# Mutating an antibody Fv against salivary protein 15a

Target, salivary protein 15a from *Phlebotomus duboscqi*: ETPSQKCEEKYKGNTDKISCLHHCKYQYYGFIDVNYNIAQSEIRKFSNVLMDYGVVDKSKKRELKKVMHECAKQVKKEARKDSHWLNCRTSINYYRCVLTSKLIGPQRFDKAIQDYDKTISV

Starting Fv, numbered sequentially along each chain: VH: QVQLVQSGAEVKKPGASVKVSCKASGYNLLFGYAEWVRQAPRQGLEWMGEINLVLDRTRLNQKFKDRVTMTRDTSTSTVYMELSSLRSEDTAVYYCARDYPSITMAYWGQGTLVTVSS VL: DIVMTQTPLSLSVTPGQPASISCRSSQSLLFDGSENILYWYLHKPGQPPQLLIYEASNRFSGVPDRFSGSGSGTDFTLKISRVEAEDVGVYYCMQDLRAPNTFGGGTKVEIK

Here is the predicted structure of the unmutated complex.
Amino acid sequence: ETPSQKCEEKYKGNTDKISCLHHCKYQYYGFIDVNYNIAQSEIRKFSNVLMDYGVVDKSKKRELKKVMHECAKQVKKEARKDSHWLNCRTSINYYRCVLTSKLIGPQRFDKAIQDYDKTISV
Amino acid sequence: QVQLVQSGAEVKKPGASVKVSCKASGYNLLFGYAEWVRQAPRQGLEWMGEINLVLDRTRLNQKFKDRVTMTRDTSTSTVYMELSSLRSEDTAVYYCARDYPSITMAYWGQGTLVTVSS
Amino acid sequence: DIVMTQTPLSLSVTPGQPASISCRSSQSLLFDGSENILYWYLHKPGQPPQLLIYEASNRFSGVPDRFSGSGSGTDFTLKISRVEAEDVGVYYCMQDLRAPNTFGGGTKVEIK
């Protein structure tokens, strides 16, 4: 089954946990780890997927990774300033931050993630 | 090169409102924080608040409570600070500041003098 | 609120001599065991404030190497190894660990 199938089954009937559904998928994609951390390996994986699926041109690799690195720092800062540890909202806030980049077309992004999801067996 | 350009000086009467703008250029500026800091005559720097440009979420200094509003317009790369119910002690130079890849208040606008007098 | 206390309130320095400014916070500024969320700014006459040091010890781009920051937890120091005429102004420490962000009271540096 795909990450989407697995995560949707895990959170079936629970619309109040949409952020946790997002984290569940992103964790299986390798874009965030199980403890909500975003290190160099997660950034490398996410950037490679976007480039491999044609969302961002490979000539923009350094710029894309810089955006992802800064977005990772921003979600950590936001949690710190609220006196909260990282949680399920981390993944969706990270995603929102990355999508603010002019490098990324939202239509191409959604299709790429859907296609990537289908390549993963969990 | 990042540049922050603020709106011009203003003279206001007590009880009025002022809205200061801060336009950013020279950087991909849709994420991070914008901050507002003021300095009254012969005083130190005072943080007024910040806005998270991704989440459109503010954190404000309780000293100002309901008198301050911060907003953003992503289409023009501009942030705004509005201070209402002005008092003479609100006379100050108001600065906007922006992050440089997660480094807080790395870039500063030129400042906007707001004078409140009757 | 985290209270930031700077000493001294003013310095009068002969050009070429060192200067040292202390900043003490009412709570530890060490985050996650690794980063001190402490900044140093210089406010020169007629200019907006400018960033000198971020996260206690890192010089911001373009800042001369005569400026250095040190310290951890609650006690922080900014040093200027050789004060120059262009270093005149008011120096502020600032914490960004918890809202509201707070500045120290400032240290005015003048040339004798």

All structures and outcomes here are computed predictions, and none has been tested experimentally.

## Design 1: heavy Arg57Glu

Heavy Arg57Glu — predicted call: no real difference. In CDR-H2, arginine forms salt bridges with target Glu78 and Asp82, while glutamate finds no steady partner. Those bridges seem dispensable, or are offset by new contacts such as a hydrogen bond from heavy Arg59 to the backbone of target Lys81. The starting Fv remains the working design.

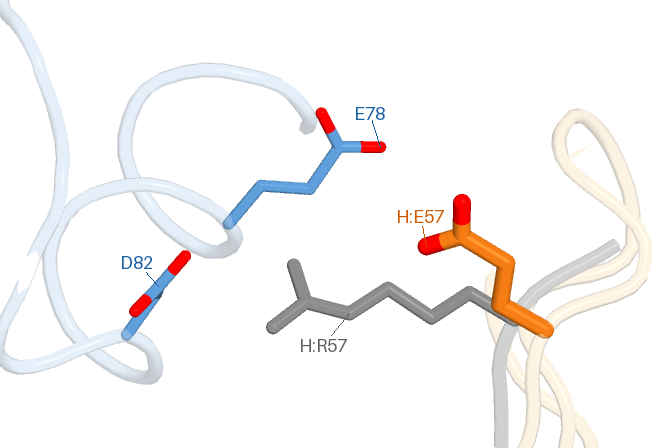
Heavy Arg57Glu near target Glu78 and Asp82, with the old side chain gray, the new one orange and target residues blue. Throughout, dashed lines are the polar contacts of just the one model drawn; the text follows the consensus of the predictions, so the two can differ.

## Design 2: light Phe31Glu

What light Phe31Glu produces is far weaker predicted binding. The CDR-L1 ring lies against target Lys76 and Arg80; with glutamate, the Fv cannot be placed reliably. Covering the long stems of these basic side chains may matter more here than matching their charge. Phenylalanine stays.

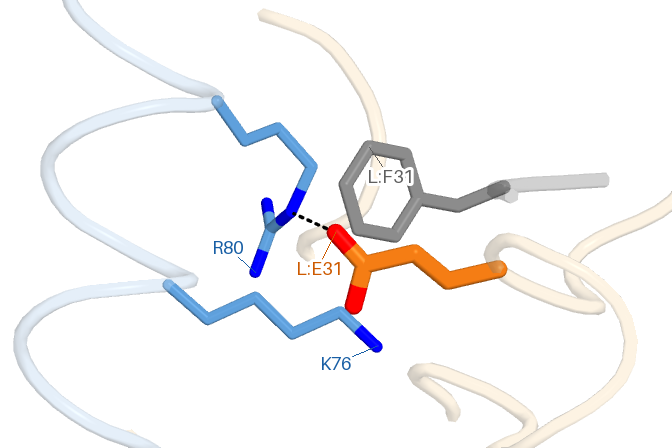
Light Phe31Glu with target Lys76 and Arg80.

## Design 3: light Leu97Glu

Bearing light Leu97Glu, the Fv is expected to bind far less strongly. This CDR-L3 leucine also rests on target Arg80, and again glutamate leaves no trustworthy binding arrangement. Nonpolar contact around that arginine appears important, and leucine is retained.

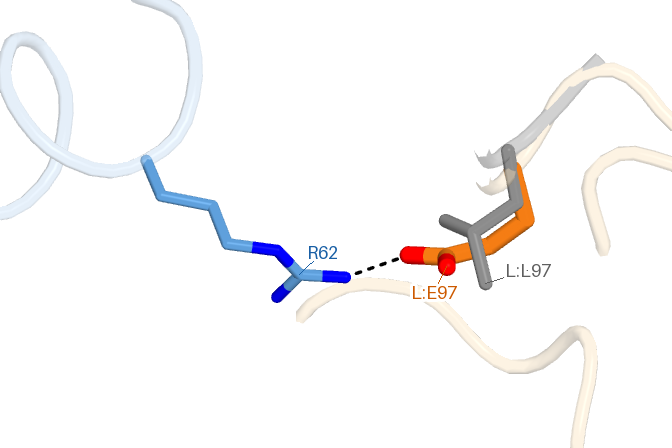
Light Leu97Glu with target Arg62, the previous binder superimposed on the new pose.

## Design 4: light Leu97Tyr

It seems that light Leu97Tyr is slightly unfavorable to predicted binding. Tyrosine preserves the packing on target Arg80 and adds a backbone hydrogen bond to it, which may explain why it fares better than glutamate. Other contacts rearrange, and the lost hydrogen bond from heavy Asn52 to target Gln74 could contribute to the small cost. The mutation is dropped.

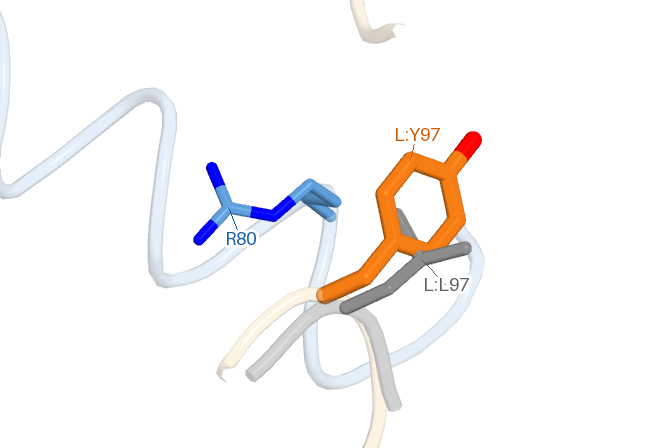
Light Leu97Tyr beside target Arg80.

## Design 5: heavy Ser102Val

If heavy Ser102Val is made, binding is predicted to be far poorer. The CDR-H3 serine touches target Lys73 and makes a backbone hydrogen bond to target Glu70. Valine gives no dependable pose, perhaps because its branched side chain crowds the site or strains the loop. Serine stays.

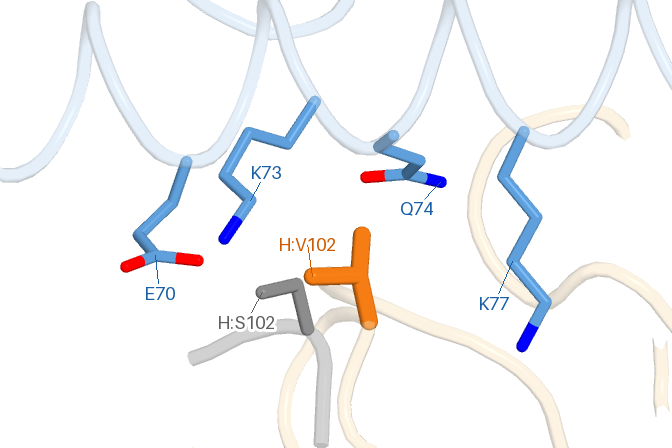
Heavy Ser102Val with target Glu70, Lys73, Gln74 and Lys77.

## Design 6: heavy Phe31Ile

For heavy Phe31Ile, the computed call is slightly better. In CDR-H1, phenylalanine contacts target Glu70 and Cys97, whereas isoleucine keeps only Cys97. Heavy Val54 also leaves target Arg96, so the contacts do not explain the gain. The mutation enters the working design.

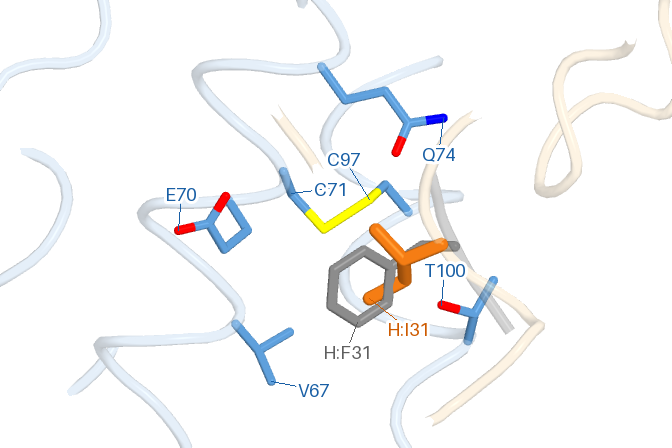
Heavy Phe31Ile among target Val67, Glu70, Cys71, Gln74, Cys97 and Thr100.

## Design 7: light Ile37Tyr

Light Ile37Tyr produces essentially unaltered binding in the model. Like the CDR-L1 isoleucine, tyrosine leans on target Arg80, and it also adds a hydrogen bond there. That bond may merely replace one to water. Isoleucine is kept.

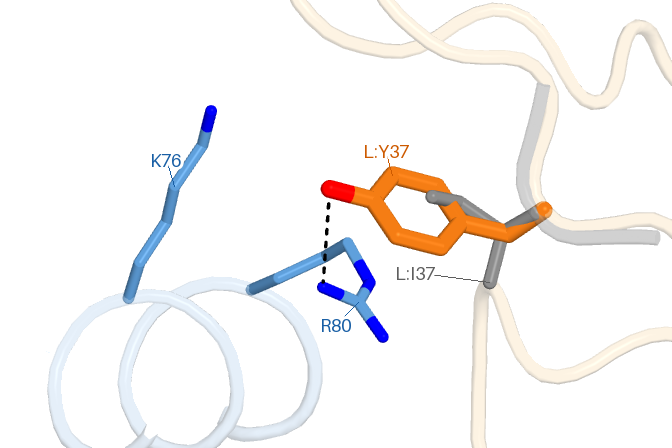
Light Ile37Tyr with target Lys76 and Arg80.

## Design 8: light Asn101Asp

Carrying light Asn101Asp, the Fv is predicted to bind less strongly. The CDR-L3 hydrogen bond to target Lys81 becomes a salt bridge, but target Glu78 loses its hydrogen bond with heavy Tyr33, its packing with heavy Leu55 and its bridge with heavy Arg57. In this background, those losses may outweigh the new charge pair. The working design is unchanged.

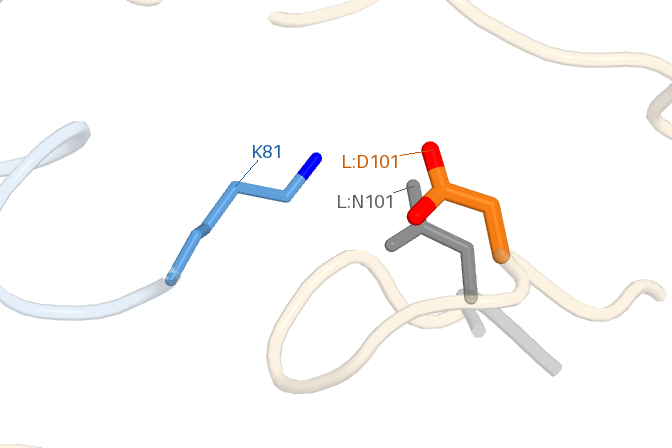
Light Asn101Asp beside target Lys81.

## Design 9: heavy Leu55Asp

Placed in the working design, heavy Leu55Asp seems unfavorable to modelled binding. The CDR-H2 leucine sits against target Glu78 and Asn93; aspartate only grazes Asn93. Hydrogen bonds from heavy Gly32 and Asn52 to target Gln74 also disappear. The acid probably sacrifices packing while repelling Glu78, and it is not kept.

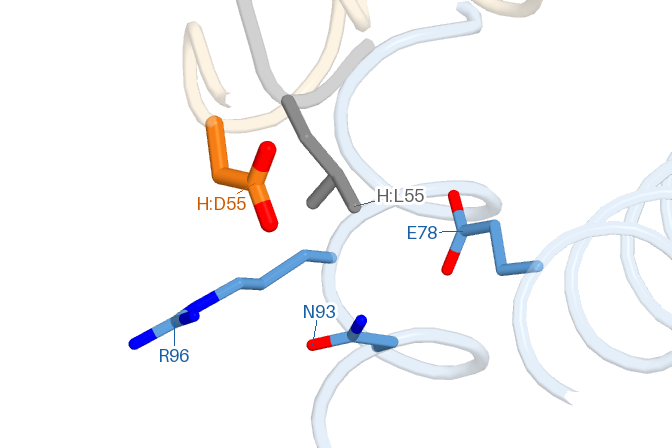
Heavy Leu55Asp with target Glu78, Asn93 and Arg96.

## Design 10: heavy Thr104Asp

If heavy Thr104Asp is introduced, slightly poorer binding is expected. The CDR-H3 hydrogen bond to target Lys77 becomes a salt bridge, while light Asp96 loses a bridge to target Arg80. Lys77 already pairs with heavy Asp99 and light Asp96, so another acid may crowd negative charge together. Threonine stays.

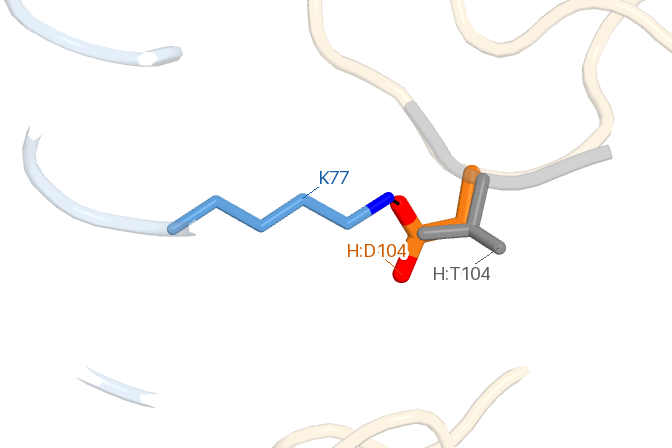
Heavy Thr104Asp beside target Lys77.

## Design 11: light Ile37Met

Light Ile37Met — predicted call: about the same. Methionine takes over isoleucine's packing against target Arg80. Together with the tyrosine result, this suggests that several bulky side chains serve equally well. The working design keeps isoleucine.

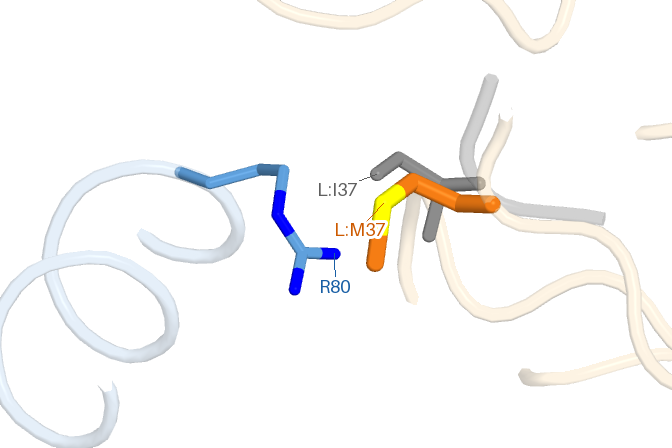
Light Ile37Met beside target Arg80.

## Design 12: heavy Ser102Gly

What heavy Ser102Gly produces is tighter predicted binding. Serine in the working design lies against target Lys73, which glycine hardly reaches. Elsewhere, heavy Tyr27 settles onto target Lys66 and Glu70, and heavy Asn28 hydrogen-bonds to that glutamate. Given valine's result, small size or backbone freedom may help the loops seat. Glycine is carried forward.

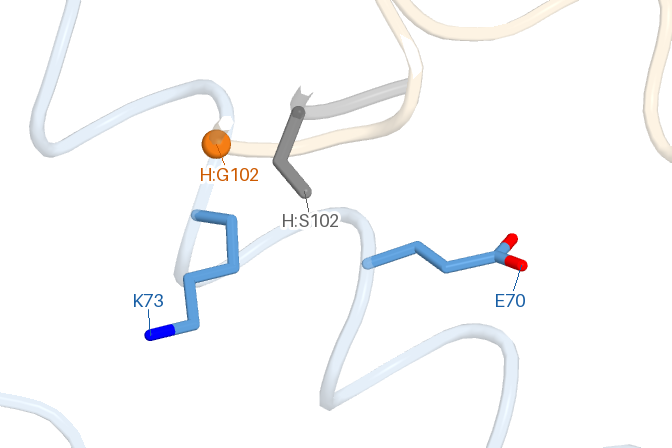
Heavy Ser102Gly with target Glu70 and Lys73.

## Design 13: heavy Leu30Thr

Bearing heavy Leu30Thr, the Fv binds with roughly unchanged computed strength. Either residue at this CDR-H1 position only brushes target Thr100. The recently gained contacts of heavy Tyr27 and Asn28 vanish without clear cost, so they probably do not explain glycine's benefit alone. Leucine stays.

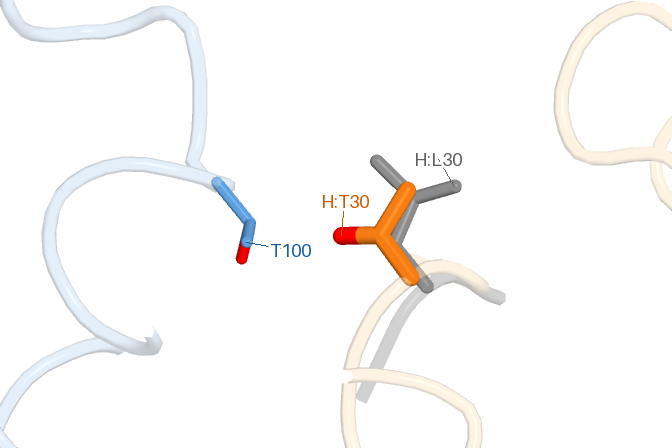
Heavy Leu30Thr beside target Thr100.

## Design 14: light Asp96Glu

It seems that light Asp96Glu is strongly unfavorable to predicted binding. Both acids reach from CDR-L3 to bridge target Lys77, Arg80 and Lys81, but with glutamate the Fv shifts. Heavy Arg57 approaches target Arg89, and the charge of heavy Arg59 nears target Lys81. The extra methylene apparently preserves the local bridges at the price of repulsion elsewhere. Aspartate is retained.

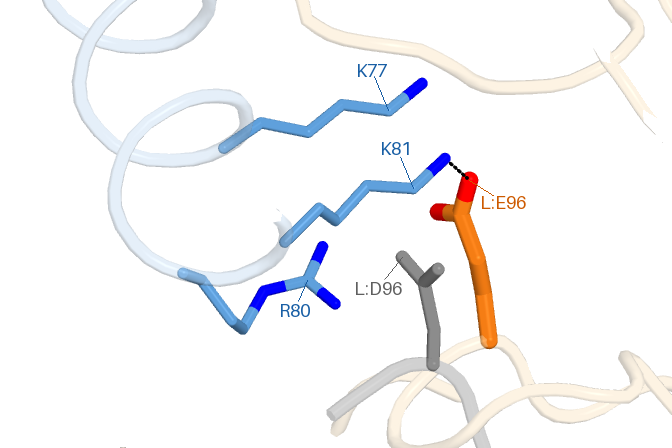
Light Asp96Glu with target Lys77, Arg80 and Lys81.

## Design 15: heavy Gly32Asp

If heavy Gly32Asp is made, modelled binding is far poorer. The CDR-H1 glycine makes a backbone hydrogen bond to target Gln74; aspartate only presses against that residue, and heavy Tyr27 loses target Lys66 and Glu70. The added side chain probably blocks the backbone's close approach. Glycine stays.

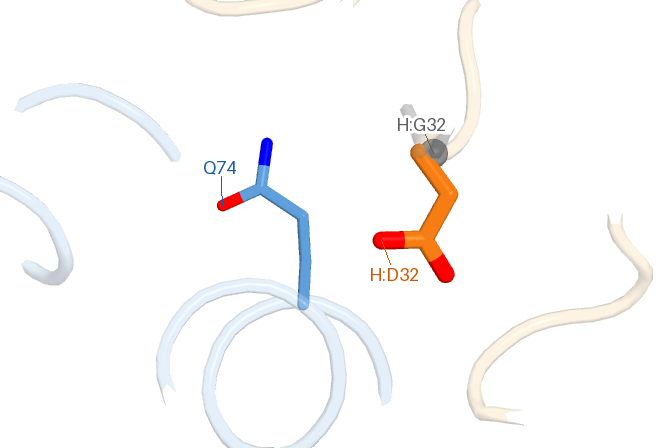
Heavy Gly32Asp beside target Gln74.

## Design 16: heavy Tyr33Phe + heavy Pro101Glu + light Asn101Asp

Heavy Tyr33Phe + heavy Pro101Glu + light Asn101Asp — predicted call: better. In CDR-H1, heavy Phe33 keeps tyrosine's contacts with target Gln74 and Lys77, and trades the hydrogen bond to target Glu78 for packing. In CDR-H3, heavy Glu101 touches target Glu70 as proline does, now bringing like charges close, and adds a salt bridge to target Lys66. Light Asp101 again turns a hydrogen bond to target Lys81 into a salt bridge.

No single mutation can take the credit. Light Asn101Asp is unfavorable alone in an earlier background, so it may either help in this setting or be outweighed by its companions. All three are kept.

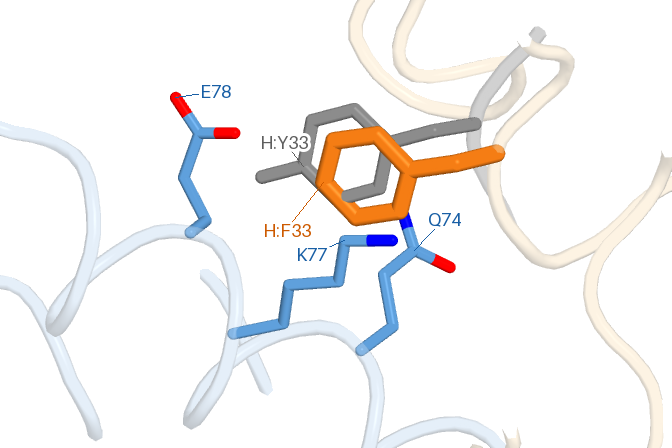
Heavy Tyr33Phe with target Gln74, Lys77 and Glu78.

## Heavy Phe31Ile + Tyr33Phe + Pro101Glu + Ser102Gly + light Asn101Asp

Design 16 is the best overall and is predicted to bind far better than the starting Fv.

Final sequence: VH: QVQLVQSGAEVKKPGASVKVSCKASGYNLLIGFAEWVRQAPRQGLEWMGEINLVLDRTRLNQKFKDRVTMTRDTSTSTVYMELSSLRSEDTAVYYCARDYEGITMAYWGQGTLVTVSS VL: DIVMTQTPLSLSVTPGQPASISCRSSQSLLFDGSENILYWYLHKPGQPPQLLIYEASNRFSGVPDRFSGSGSGTDFTLKISRVEAEDVGVYYCMQDLRAPDTFGGGTKVEIK

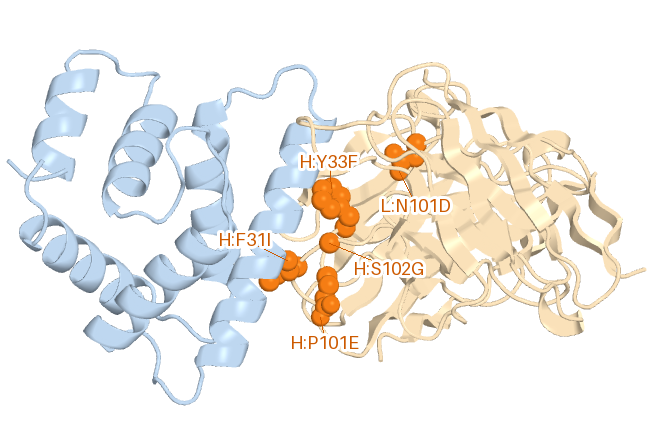
The whole final complex, with the target pale blue, the binder pale orange and the mutated side chains as orange spheres.

## What the predictions favor

The predictions favor well-placed acids facing the target's basic helical surface. Light Asp96 bridges target Lys77, Arg80 and Lys81, and its short side chain appears essential. Heavy Glu35 and Asp99 also pair with target Lys77, heavy Glu50 and light Asp101 with target Lys81, and heavy Glu101 with target Lys66, though their individual benefits are not established.

Nonpolar packing is favored alongside these charges. Light Phe31, Leu97 and the more tolerant Ile37 surround target Arg80. Heavy Ile31 meets target Cys97, while heavy Phe33 and Leu55 cover target Glu78. Glycine is preferred at heavy 32, next to target Gln74, and at heavy 102.

The predictions argue against acids at light 31, light 97, heavy 32 and heavy 55, against lengthening light Asp96, and against a branched residue such as valine at heavy 102. Turning a hydrogen bond into a salt bridge brings no predicted gain in either case tried alone, so added charge is best judged by its effect on the whole interface.